The binder covers a surface of helices and loops on a DUF4065 domain-containing protein from Mycobacteriales, where aromatic and methionine side chains lie among arginines and exposed backbone. The binder is a helical miniprotein of 68 residues. Every structure and outcome here is a computer prediction, and none has been measured.

Target sequence: MASVHDVAAYLVDKFGVLGTMKLEKLAYYSQAWWVARNSVPLFPEHLEAWRMGPVCPELYVCHRRQNFVDSWAWGDVDALTSVEKQHIDAIADVYGAYSGFRLGDMTHQERPWNIAMAKGQNSTIEIEDMRSFFRERDTAGA

Starting binder: MTPEEEFRRMYGDNPELYAAYYSFVRFYPELAGALLARLRLSPNATLDELETIMEAVVASSEDEDAWR

Computed backbone of the complex, before any changes:
Amino acid sequence: MASVHDVAAYLVDKFGVLGTMKLEKLAYYSQAWWVARNSVPLFPEHLEAWRMGPVCPELYVCHRRQNFVDSWAWGDVDALTSVEKQHIDAIADVYGAYSGFRLGDMTHQERPWNIAMAKGQNSTIEIEDMRSFFRERDTAGA
Amino acid sequence: MTPEEEFRRMYGDNPELYAAYYSFVRFYPELAGALLARLRLSPNATLDELETIMEAVVASSEDEDAWR
Repeated sequence: MASVHDVAAYLVDKFGVLGTMKLEKLAYYSQAWWVARNSVPLFPEHLEAWRMGPVCPELYVCHRRQNFVDSWAWGDVDALTSVEKQHIDAIADVYGAYSGFRLGDMTHQERPWNIAMAKGQNSTIEIEDMRSFFRERDTAGA
Repeated sequence: MTPEEEFRRMYGDNPELYAAYYSFVRFYPELAGALLARLRLSPNATLDELETIMEAVVASSEDEDAWR
């Protein structure tokens, strides 16, 4: 099973220089769509509902107070399978043109963030809530 | 002058920029002043530039809980 750090390393390598808000949201969408399509998570690290949208605390502690990153030393792109890389590439194709702020605003409109936020600020975003919402979105208009 | 009044003077007829501002202050009312301070240094911001500045204001906040 990949680590969120391997996903982050792949994303940063793909973009060259990546905004830290955008990194967090692309990691979230990578997990959410993966679990919707495969019924298992892409990575084991949990996501939380923060003001700016979903955040992985394991990633956040590595980039806090930085606006951009140009490398991610905590991950290994070679730990990802070709199927996992293709999935992340597709996520980057769909979402990669949006700013981190815009991606955060999109997540504010979606059930997984809202269900977690209703339980309290910074509550865990549950895998099942991501699976069900993005599965619906996939079958409704894929 | 309030941050909202200043923003409106800068961008009041551009509905996309105004909507982005309201989205920002909905979640970060305490950072509206810092946002306007940055905008004074970068007049005529496009929507992409505004959102980049917004990200920078949050990321550079001395309050480590600004993201939370």

## A20I+W67M

The binder's A20, in helix 2, only grazes target F101, while W67, in its tail, nestles among target T20, M21, E24, W50, V55, Y60 and H63 and shares backbone hydrogen bonding with target R51. What does A20I+W67M do to these sites?

The pair is predicted to impair binding, and the model cannot place the variant reliably. Methionine probably cannot fill the space of the broad indole ring, though the isoleucine may share the blame.

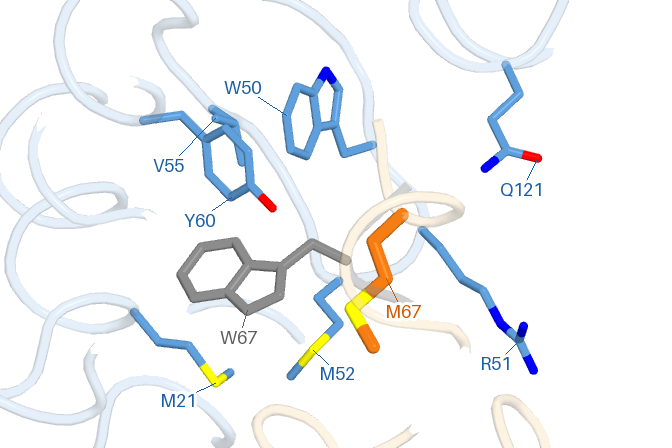
W67M near target M21, W50 and Y60, with the old side chain gray, the new one orange and target residues blue. These views use one predicted model apiece and draw its polar contacts as dashes; a bond that most other predictions lack is treated as absent in the text.

## E55P

In binder helix 4, E55 lies against target M21, G100 and F101 and hydrogen bonds to the backbone of the last two. How does a proline fare here?

E55P is a poorer predicted binder, with no dependable placement. Glutamate suits the exposed backbone NH groups at the start of a target helix. Proline likely forfeits those bonds and may also kink helix 4.

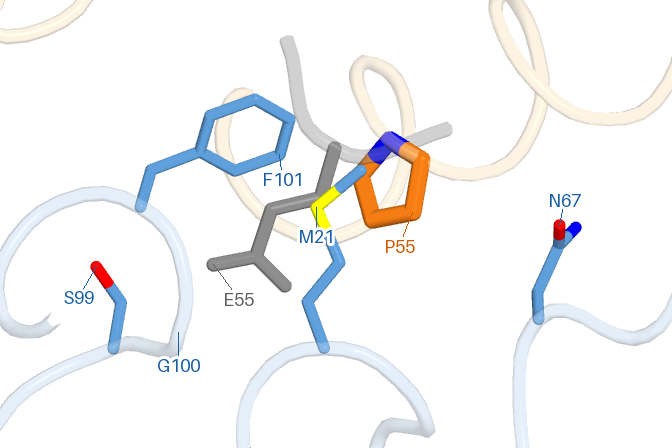
E55P beside target M21, G100 and F101.

## Y28D

The binder's Y28, in the loop after helix 2, rests on target R51 and M52. Does Y28D, which offers that arginine an opposite charge, help or hurt?

It underperforms in silico, and its position on the target becomes uncertain. A flat ring can cover both arginine and methionine, and a short, charged aspartate probably cannot replace that surface.

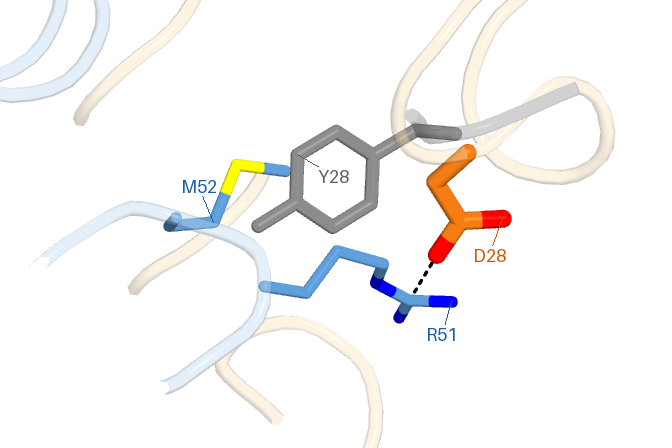
Y28D with target R51 and M52.

## A56G

A56, in binder helix 4, just brushes target N67. What happens when A56G removes its methyl group?

Predicted binding is essentially unchanged. Glycine keeps the same faint contact, suggesting that the methyl contributes little. The starting design remains the best so far.

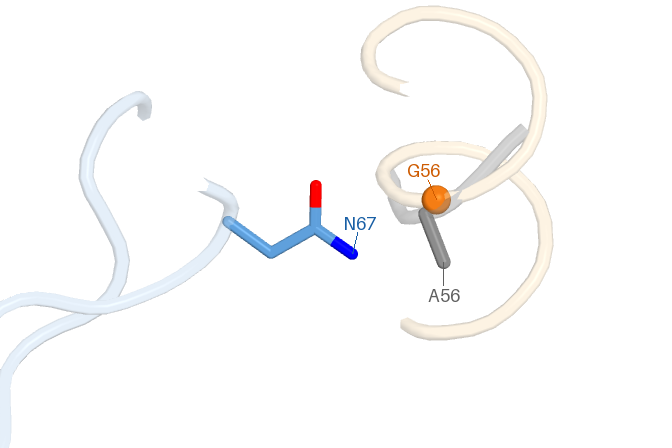
A56G next to target N67.

## E55F

The binder's E55 combines hydrogen bonds to the target backbone with contacts to target M21 and F101. How does the aromatic ring of E55F compare?

The mutation is predicted to diminish binding, and no trustworthy arrangement emerges. Phenylalanine suits a helix better than proline does, yet it too lacks side-chain acceptors, which points to the lost hydrogen bonds as a shared cause.

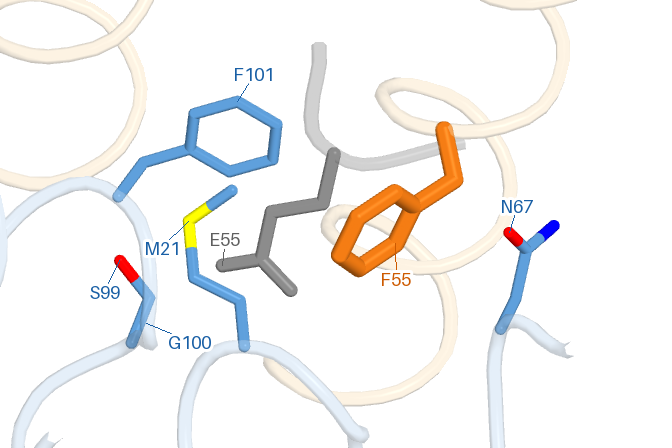
E55F near target M21, G100 and F101.

## F27M+R68M

In binder helix 2, F27 contacts target H108 and hydrogen bonds through its backbone to target R51. The binder's terminal R68 leans on target W50 and N122, with backbone hydrogen bonds to target R51 and Q121. What follows from F27M+R68M?

This variant is predicted to bind more weakly, and its placement is unreliable. Methionine retains the backbone groups, so losing the ring, the positive charge or both may be responsible.

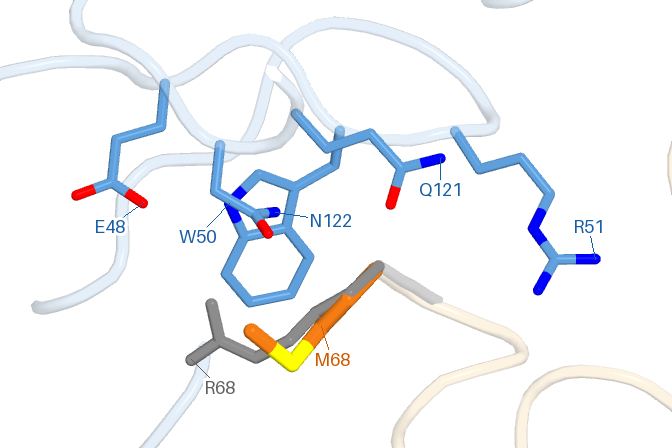
R68M near target W50, R51, Q121 and N122.

## F24D+E55Q

F24, in binder helix 2, presses against target F101, whose backbone bonds to the binder's E55. What is the effect of F24D+E55Q, which adds a charge at one site and removes it at the other?

It is predicted to impair binding severely, leaving no credible model of the complex. Aspartate is a poor neighbor for a phenyl ring, and glutamine is a weaker acceptor than glutamate. Either could contribute.

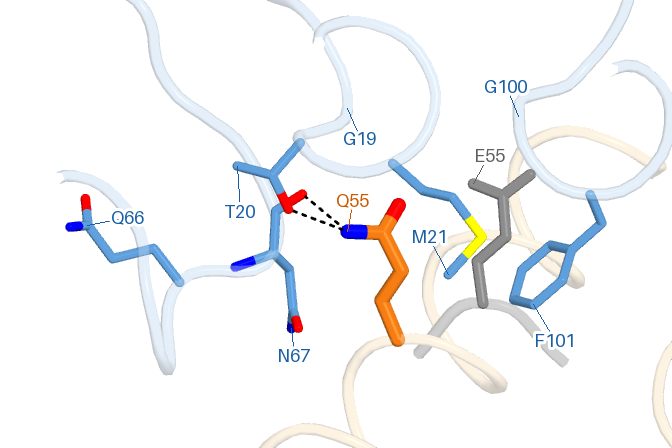
E55Q beside target M21, G100 and F101.

## R68K

The binder's R68 lays its side chain along target W50 and N122 while its backbone bonds to target R51 and Q121. How does R68K compare?

The two designs are about level in silico. Lysine keeps all these contacts, so a long, positive side chain seems sufficient without the guanidinium group. The mutation is not carried forward.

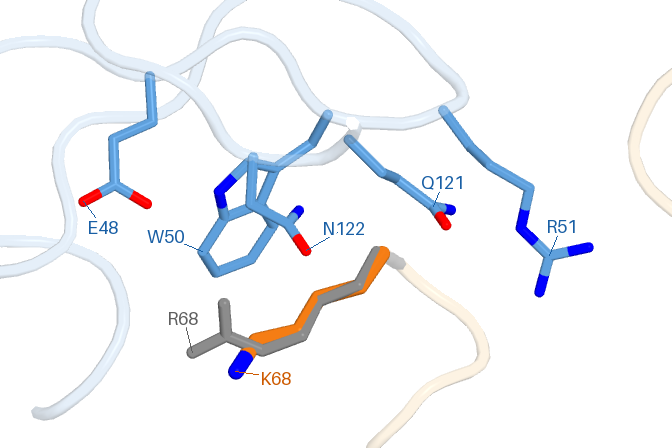
R68K with target W50, R51, Q121 and N122.

## E51I

E51, in binder helix 4, hydrogen bonds to target S99 and touches both it and target F101. Is the hydrophobic side chain of E51I a gain or a loss?

The variant is a poorer predicted binder and cannot be positioned with confidence. Isoleucine has no way to bond with the serine hydroxyl, and its branched shape may fit less well.

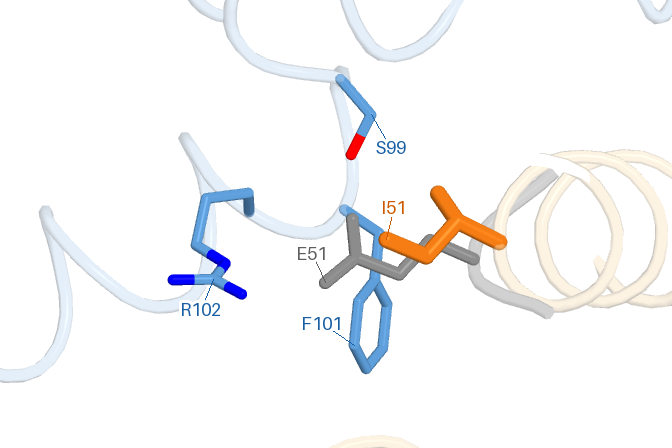
E51I near target S99, F101 and R102.

## A56Q

The binder's A56 sits at the fringe of target N67. What changes when A56Q supplies a longer, polar side chain?

Predicted binding hardly moves, and glutamine still only skims that asparagine. Binder Y28 gains a hydrogen bond to the backbone of target M52, and binder S60 a backbone bond to target N67, while binder A59 loses its contact there. Position 56 appears tolerant, and alanine stays.

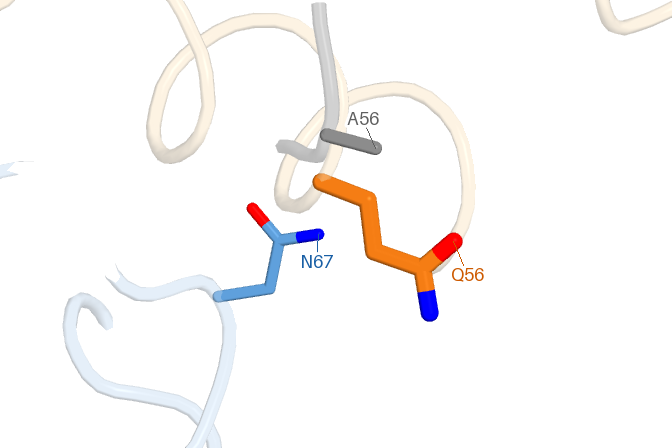
A56Q beside target N67.

## A59N

One turn along binder helix 4, A59 rests against target N67. What does the amide of A59N do here?

It is predicted to boost binding greatly, making this the best design so far. The new asparagine hydrogen bonds to target N67, and its backbone bonds to target R65. Elsewhere, binder F27 gains contact with target M52, and binder A66 loses its backbone bond to target R51. A short amide probably suits this polar loop because it offers bonding partners that a methyl lacks.

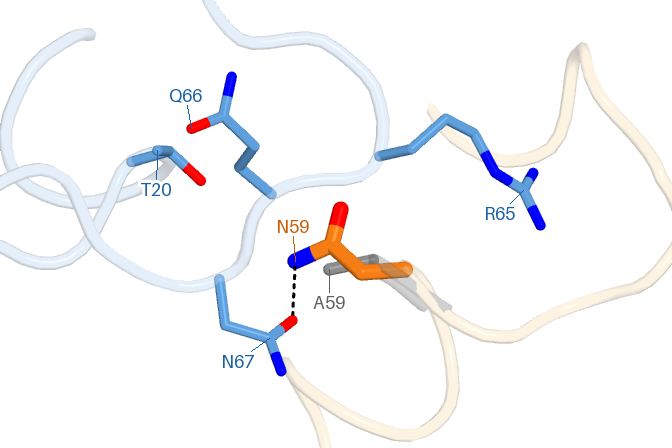
A59N with target R65, Q66 and N67.

## F27Y

In the A59N design, the binder's F27 touches target R51, M52 and H108. What does the added hydroxyl of F27Y change?

The variant performs about equally in silico and is not kept. Tyrosine hydrogen bonds to target H108 and retains the backbone bond to target R51, but the M52 contact drops out. The new bond may merely repay the cost of taking a hydroxyl out of water.

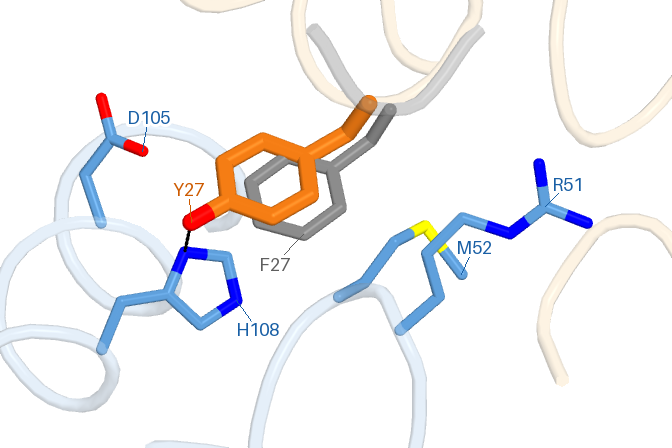
F27Y near target R51, M52 and H108.

## Y11F+V58I

Y11, in binder helix 1, has no lasting contact with the target, while V58, in helix 4, touches target M21. How does the more hydrophobic Y11F+V58I fare?

It outperforms the best design so far in silico, and both mutations are carried forward. Binder F11 makes no lasting contact either, I58 still meets target M21, and a salt bridge seen at the start, from binder E64 to target R64, reappears. Isoleucine may fit the methionine more snugly, or phenylalanine may steady the fold; their effects cannot be separated.

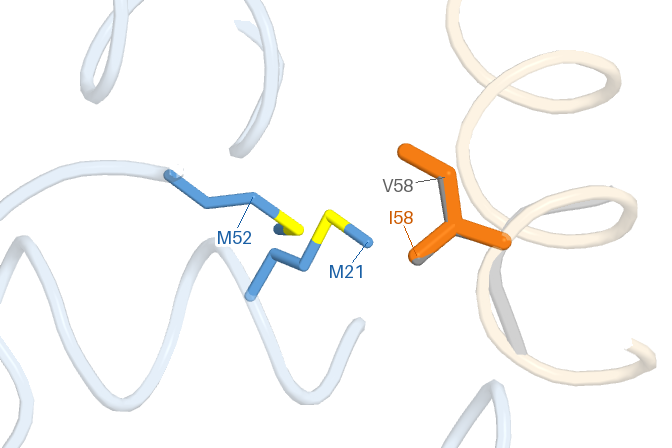
V58I beside target M21 and M52.

## S23V

S23, in binder helix 2, touches target F101 and hydrogen bonds to target D105. What comes of S23V, which exchanges the hydroxyl for nonpolar bulk?

The variant is predicted to bind more tightly and becomes the best design so far. Valine gives up the hydrogen bond but contacts both F101 and D105 of the target. Covering the aromatic ring is probably worth more than a bond that water can also supply.

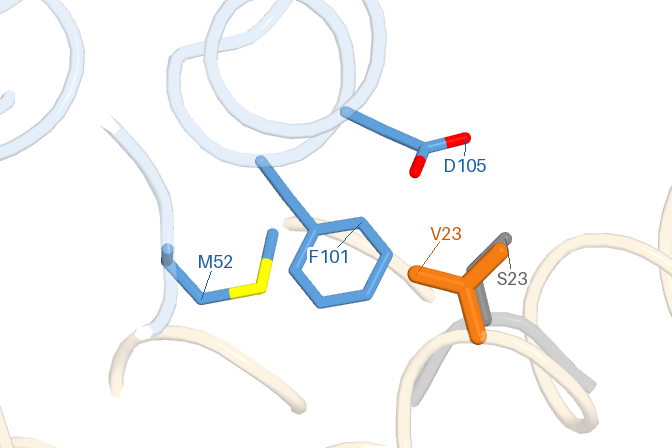
S23V with target M52, F101 and D105.

## E55K

The binder's E55 still bonds to the backbone of target G100 and F101. How does this revised interface respond to the charge reversal E55K?

Binding is predicted to diminish sharply, and the model finds no convincing placement. Lysine cannot accept hydrogen bonds with its side chain, and its charge is likely unwelcome at the partially positive start of a helix.

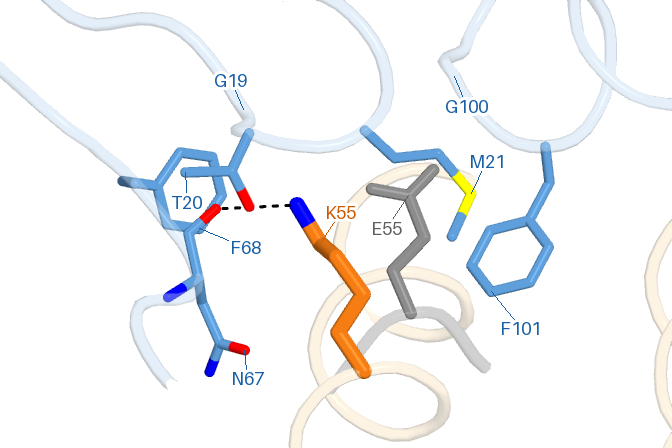
E55K near target M21, G100 and F101.

## E51P+E55T

The binder's E51 bonds to target S99, and its E55 to the backbone just beyond. What happens when E51P+E55T replaces both glutamates?

The result is a far poorer predicted binder. Binder P51 touches only target S99, binder T55 merely grazes target M21 and N67, and the hydrogen bonds at both positions vanish. Binder T52 picks up target F68, while binder A66 lacks its backbone bond to target R51. Threonine is probably too short to substitute, and proline offers no side-chain acceptor, though their shares of the loss are unknown.

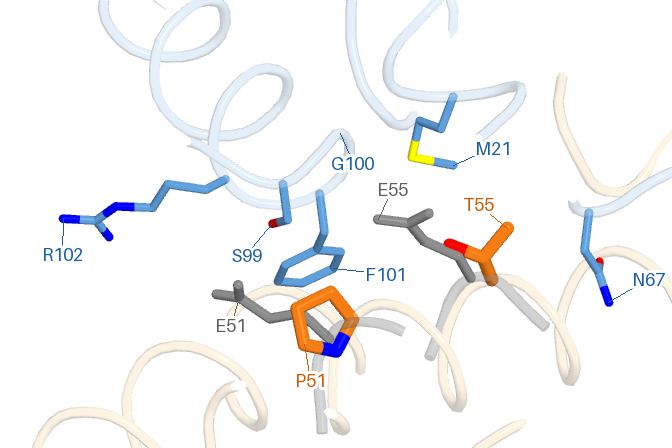
E51P+E55T with target M21, S99, G100 and F101.

## F27Y alongside V23

The binder's F27 still meets target R51, M52 and H108, now with V23 a turn away. What does F27Y do in this setting?

There is again no appreciable change in predicted binding. Tyrosine bonds to target H108 and this time keeps the M52 contact, while binder T52 touches target F68. The shared ring seems to matter more than the hydroxyl, and phenylalanine stays.

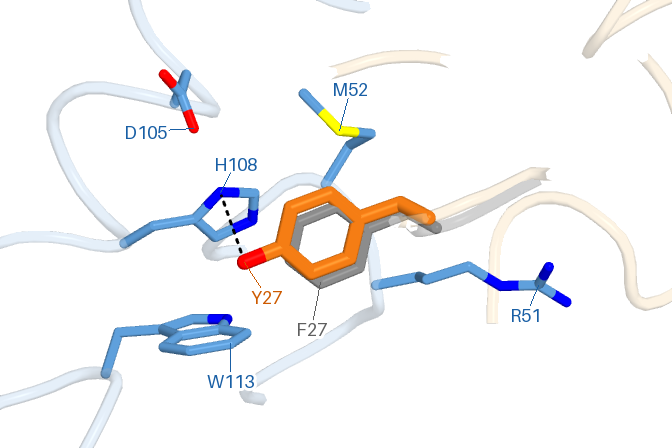
F27Y among target R51, M52, H108 and W113.

## E16A

E16, in binder helix 2, makes no persistent contact with the target. Does removing its charge with E16A matter?

Predicted binding stays much the same, and the mutation is not kept. Alanine is likewise out of reach of the target, and the contact between binder T52 and target F68 appears again without evident benefit.

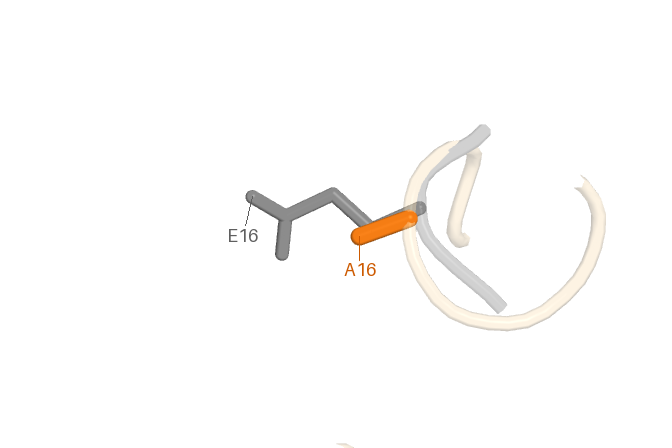
E16A, with no target residue close enough to be drawn.

## What the target wants

The best design overall carries Y11F+S23V+V58I+A59N. It is a far better predicted binder than the starting design, with a confidently modelled interface.

Final binder: MTPEEEFRRMFGDNPELYAAYYVFVRFYPELAGALLARLRLSPNATLDELETIMEAVINSSEDEDAWR

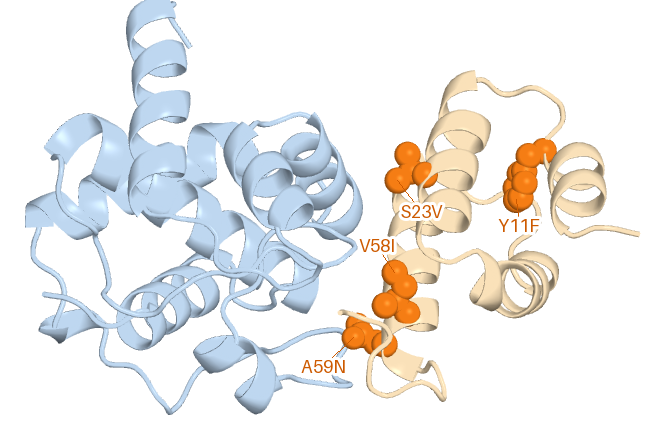
The whole final complex, with the target pale blue, the binder pale orange and the side chains that differ from the start as orange spheres.

The predictions favor hydrogen bond acceptors along binder helix 4: glutamate at 55 for the backbone of target G100 and F101, glutamate at 51 for target S99, and asparagine at 59 for target N67. Around target F101 they favor nonpolar cover, with valine at binder position 23 joining the binder's F24 and M54. Binder I58 is supported only together with F11.

Near target R51 and M52, the models favor aromatic rings, phenylalanine or tyrosine at binder position 27 and tyrosine at 28, with binder E30 supplying a salt bridge to the arginine. The binder's tail bonds to the same arginine through its backbone, seats W67 beside target W50 and Y60, and accepts arginine or lysine at 68. Binder positions 16 and 56 tolerate the changes tried.

The predictions argue against replacing binder E55, putting isoleucine at 51 or putting aspartate at 28. They also caution against losing the rings at binder positions 24, 27 and 67, although those were removed only alongside other mutations.